# A minibinder at the surface of an alveolate PDEase domain

The target is a PDEase domain-containing protein from Alveolata.

Target sequence: MQSTLLHAADIANPAKPVVLSSQWTALLTEEFYLQGDEELRLGLPISPLCDRNAGHFARSQVGFINFIVQPTFALLAQVSQHVETAIMPHLHENLAFWERRRVEEEEEELALQGGAAVGGG

Starting minibinder sequence: PPPNEPVSEEEFQGVAFEISKEAFQLSMTEAADEAEEIQRISQEIQAGPPTRARLSQLRSLRARLQRRLEEVKRAQ

The structures and effects described here were computed by a model, so they are plausible predictions that have not been checked by experiment.

## Helices 1 and 2 around target F67

The first mutant carried A23V, in helix 1 of the binder, where the alanine rested against target F67. In the predictions it looked like a worse binder than the starting design, which remained the baseline. The model could no longer place the binder with confidence, so there were no new contacts to inspect. Valine branches close to the backbone and is less comfortable in a helix than alanine, so it may have crowded the target's ring or disturbed the helix.

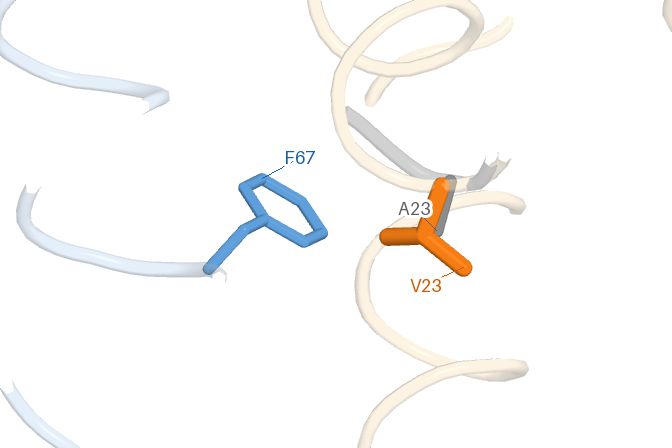
Close-up of A23V beside target F67, with the old side chain in gray, the new one in orange and the target in blue. In every panel, a dashed line is a polar contact in that particular model; some don't hold up in repeat predictions, and the text doesn't count them.

F17V, earlier in the same helix, replaced a phenylalanine that lay against target H7 and I68. Our model estimated that binding was essentially unchanged, and the substitution was not kept. The valine found no consistent partner, and the binder shifted on the target. Since those contacts could go at no apparent cost, the original ring was probably contributing little.

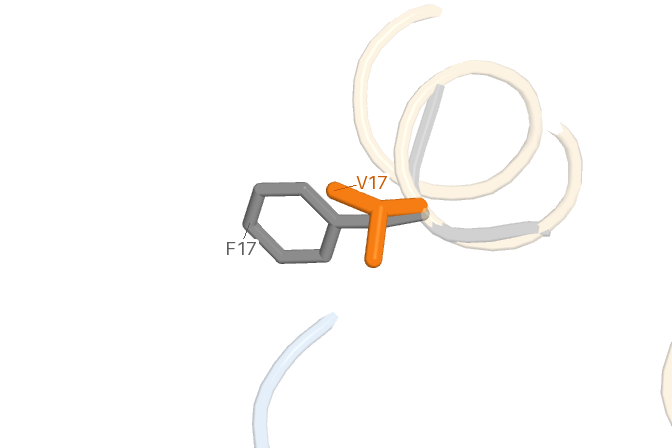
Close-up of F17V, with no target residue near enough to be drawn.

F24Q changed another helix 1 phenylalanine, this one nestled among target L49, S60, G63, F64, F67 and I68. Predicted affinity decreased relative to the baseline, and no reliable binding mode emerged. The pocket is largely hydrophobic, and target G63, having no side chain, leaves room for a ring. A glutamine amide would probably give up its water there and get little in return.

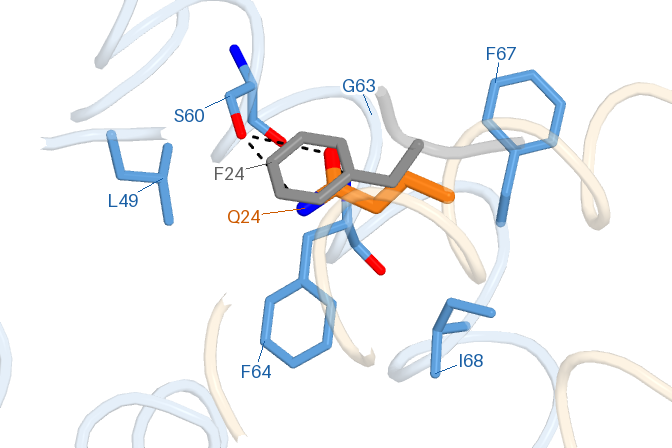
Close-up of F24Q among target L49, S60, G63, F64, F67 and I68.

F24E+E36V put a glutamate at that same pocket and replaced a helix 2 glutamate that only grazed target F67. This mutant looked like a weaker binder than the baseline in the model, which could not settle on a placement for it. Burying a carboxylate among nonpolar side chains is costly, making F24E the likelier culprit, although the two substitutions were not tested apart.

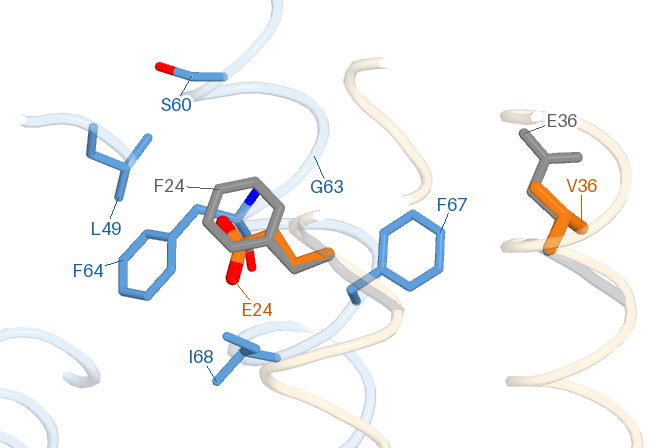
Close-up of F24E+E36V with target L49, S60, G63, F64, F67 and I68.

S27M came at the end of helix 1, where the serine touched target F67 and made a backbone hydrogen bond to target R59. Our model estimated that the substitution diminished binding, and the geometry of the complex became uncertain. Methionine could in principle make the same backbone bond, so the trouble more likely lay in fitting a long side chain where the helix runs close to the target.

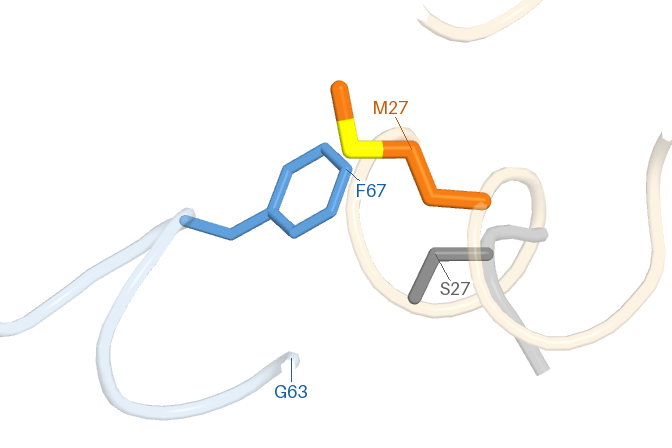
Close-up of S27M beside target G63 and F67.

A35Y, in helix 2, replaced another alanine that leaned on target F67. Computed affinity fell below that of the baseline, and the binder had no well-defined position. Aromatic rings can stack favorably when there is space, but the gap occupied by this methyl group was probably too narrow for tyrosine.

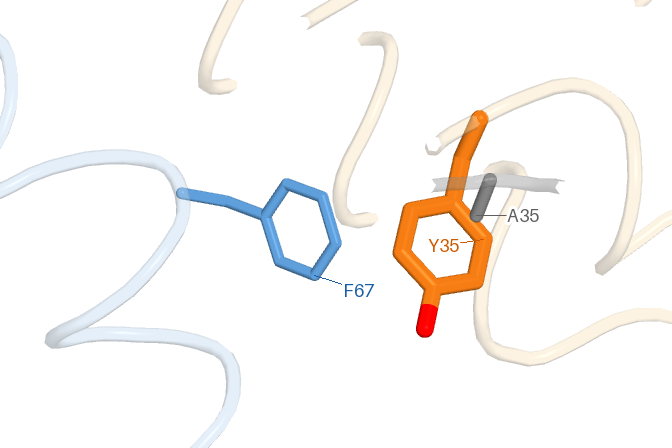
Close-up of A35Y beside target F67.

## The middle of helix 1

S20G removed a side chain that only brushed target F67 and I68. As modelled, the mutant looked like neither a better nor a worse binder than the baseline, which was still the starting design. The binder shifted, so that its K21 formed a salt bridge with target E31 and its F24 and Q25 reached target F32, while its S27 lost the backbone hydrogen bond to target R59. Gains and losses may have roughly cancelled, and the glycine was not carried forward.

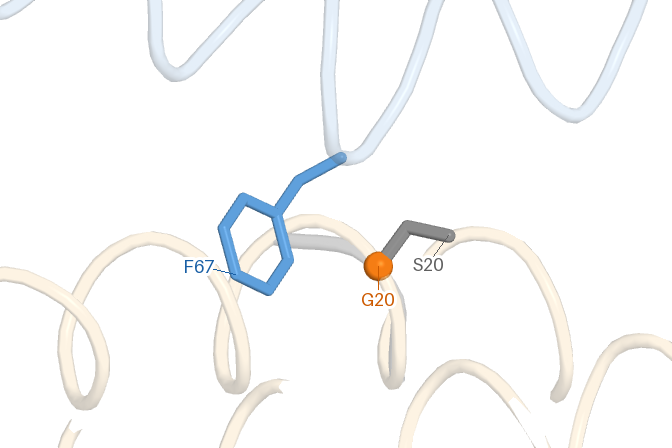
Close-up of S20G beside target F67.

S20N exchanged the same serine, with its glancing contact on target F67 and I68, for a somewhat larger polar residue. Our model estimated that this boosted binding, and the mutant became the baseline. The asparagine itself only skimmed target F67, I68 and P71, but the binder moved again. Its loop residue T29 now met target P48, and its K73, in helix 3, gained a salt bridge with target E39 and a hydrogen bond to target S47. The benefit probably came from this reseating, which engaged more of the binder with the target's loop.

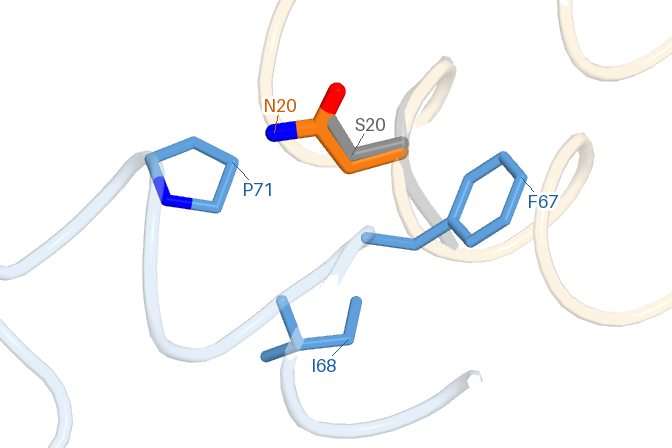
Close-up of S20N with target F67, I68 and P71.

F24N was made on this new baseline, in which the binder's ring sat among target F32, L49, S60, G63, F64 and F67. Predicted affinity dropped sharply, and the model found no convincing way to dock the mutant. Asparagine is both short and polar, so it presumably could neither fill the pocket nor match its lining, much as with glutamine earlier.

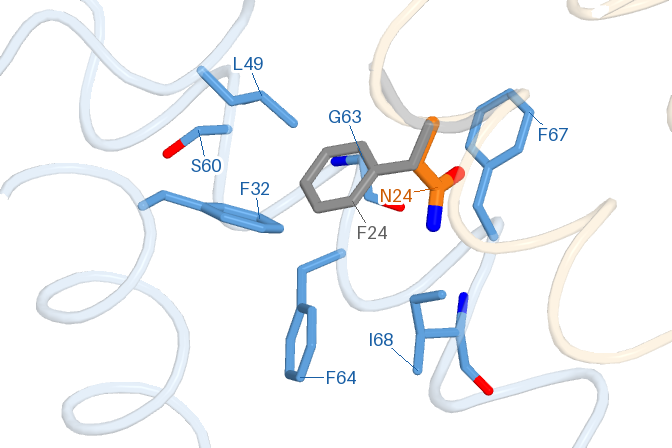
Close-up of F24N among target F32, L49, S60, G63, F64, F67 and I68.

## The loop after helix 1

M28F altered a binder loop methionine that lay against target L49, R59 and S60. In the predictions this mutant looked like a better binder than the baseline, and the substitution was kept alongside S20N. The phenylalanine touched the same residues, so the contacts alone did not explain the gain. A flat, stiffer side chain may cover the leucine and the aliphatic stem of the arginine more fully, while losing less freedom on binding.

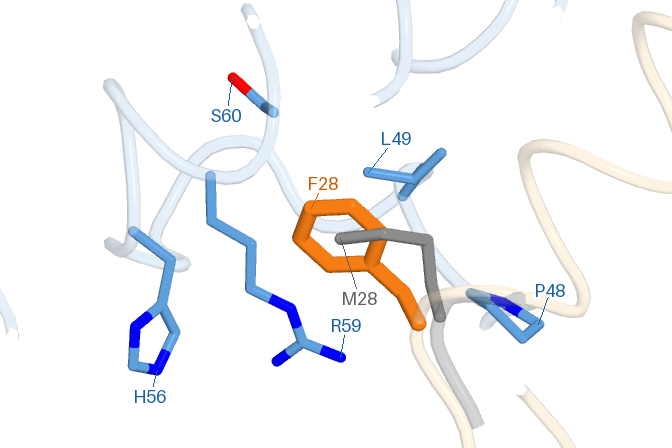
Close-up of M28F with target P48, L49, H56, R59 and S60.

T29S took a methyl group from the neighboring binder residue, which rested on target P48. Our model estimated that binding improved, and this substitution also joined the baseline. The serine stayed against the proline, while binder F24 lost a contact with target L28. Neither observation accounted for the improvement, though an unbranched residue might let the loop adopt its bound shape more easily.

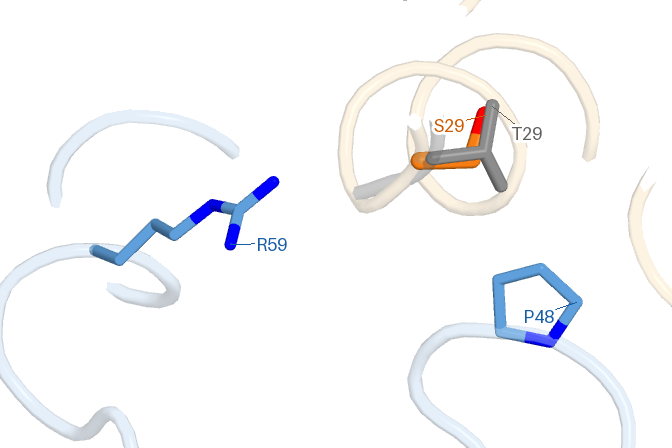
Close-up of T29S with target P48 and R59.

## The helical faces and the C-terminus

A35R+Q76M changed both the helix 2 alanine against target F67 and the binder's terminal glutamine, which lightly touched target I46 and P48. Expected affinity decreased greatly from the baseline, and the binder's placement became unreliable. The substitutions were not separated, but the earlier tyrosine result suggested that arginine was too bulky for position 35. Little could be concluded about the methionine.

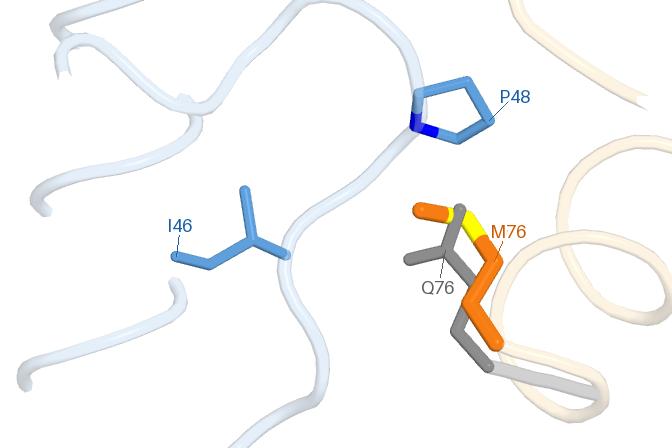
Close-up of Q76M beside target I46 and P48.

A23F+A35F put phenylalanines in place of the binder alanines bordering target F67. The modelled mutant looked like a far worse binder than the baseline and yielded no trustworthy complex. Neither substitution could be blamed alone, but each position had already fared badly when enlarged by itself. The small alanines probably leave a hollow for the target's ring, which added rings would obstruct.

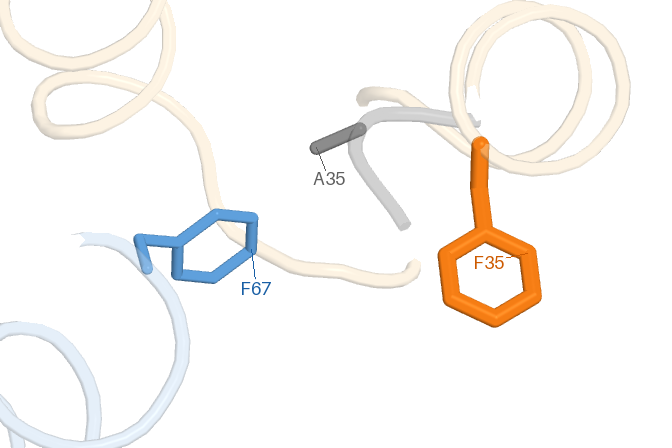
Close-up of A35F beside target F67.

N20R+F24W enlarged two helix 1 residues: the asparagine, by now resting on target F67, and the phenylalanine in the pocket of target F32, L49, S60, G63, F64 and F67. Our model estimated that the pair weakened binding, so neither was kept. The binder still docked, with the arginine against target F67, I68 and P71, and the tryptophan holding the old pocket contacts while adding target L28 and I68. Touching more of the target evidently did not mean a better fit. The indole may have been too large, or the arginine's charge poorly suited to a nonpolar patch, but the contacts did not decide between these.

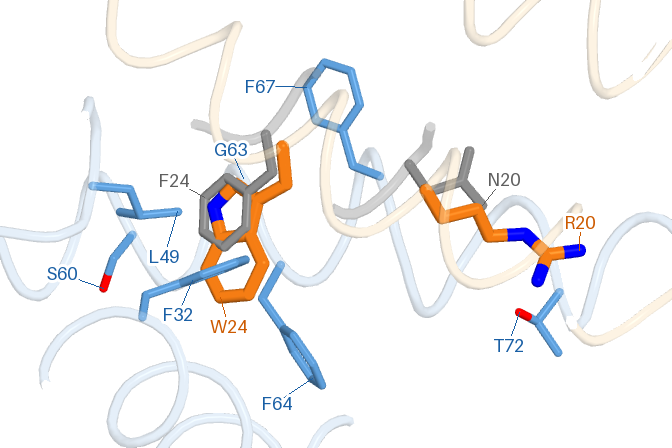
Close-up of N20R+F24W with target F32, L49, S60, G63, F64, F67 and T72.

F17Y+K73Q added a hydroxyl to the helix 1 ring that touched target I68, and replaced the helix 3 lysine that paired with target E39 and lay against target S47. Predicted affinity increased over the baseline, and both substitutions were carried forward. The tyrosine kept its contact with target I68, reached target Q2 and W24, and hydrogen-bonded to that tryptophan. The glutamine gave up the salt bridge but settled against target P45, with a hydrogen bond to its backbone. Binder F24 also regained target L28. Either new hydrogen bond could have helped secure an edge of the interface, so the gain could be credited only to the pair.

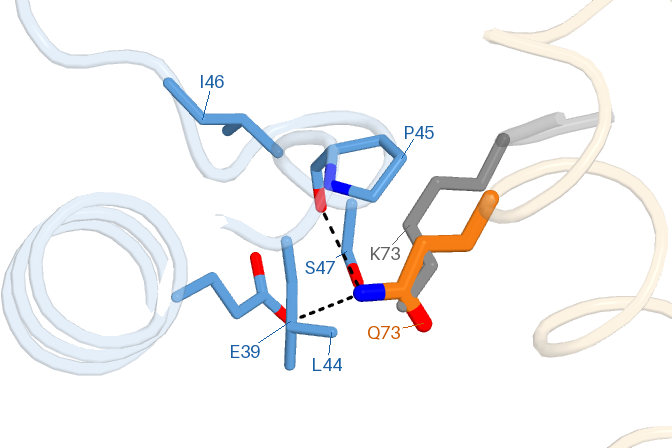
Close-up of K73Q with target E39, L44, P45, I46 and S47.

F24M+Q25G replaced the binder's pocket ring, then surrounded by target L28, F32, L49, S60, G63, F64 and F67, and the adjacent glutamine, which touched target F32 and L49. In the model this looked like a much poorer binder than the baseline, with no dependable bound orientation. Methionine is hydrophobic but may not fill the pocket as a ring does, while glycine removes a contacting side chain and tends to loosen a helix. Either or both could have caused the loss.

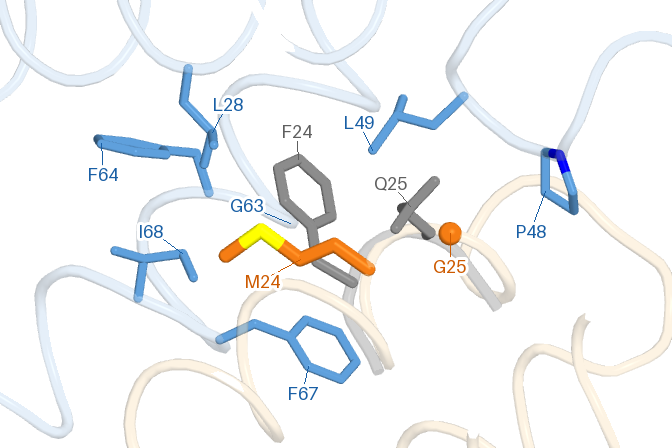
Close-up of F24M+Q25G with target L28, P48, L49, G63, F64, F67 and I68.

## The interface as a whole

The best design carried F17Y+S20N+M28F+T29S+K73Q. It was predicted to bind far better than the starting design, and its interface was modelled with confidence.

Final sequence: PPPNEPVSEEEFQGVAYEINKEAFQLSFSEAADEAEEIQRISQEIQAGPPTRARLSQLRSLRARLQRRLEEVQRAQ

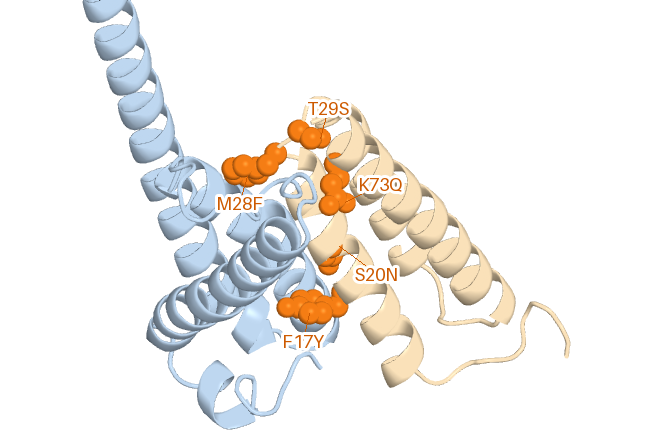
The final complex, with the target in pale blue, the binder in pale orange and the side chains that differ from the start as orange spheres.

The predictions favor an exchange of aromatic rings at the center of this interface. Binder F24 occupies the hydrophobic pocket around target F32, L49, G63 and F64, while target F67 lies against binder A23 and S27. Binder Q39 also touches that ring and hydrogen-bonds to its backbone. The preferred residues are phenylalanine at binder position 24 and small side chains at 23, 27 and 35.

Around that center, the model favors asparagine at binder position 20, apparently for the way it seats the binder. In the binder's loop it favors phenylalanine at 28, against target L49 and R59, and serine at 29, against target P48. At the edges, binder Y17 and Q73 are favored as a pair, offering hydrogen bonds to target W24 and the backbone of target P45. Binder K21 pairs with target E31, and binder L69 and V72 cover target P48, though these positions were never varied.

The predictions argue against polar residues at binder position 24 and against extra bulk where the binder cradles target F67. Glutamate, methionine and tryptophan at 24 also look unpromising, although each was tried only alongside another substitution.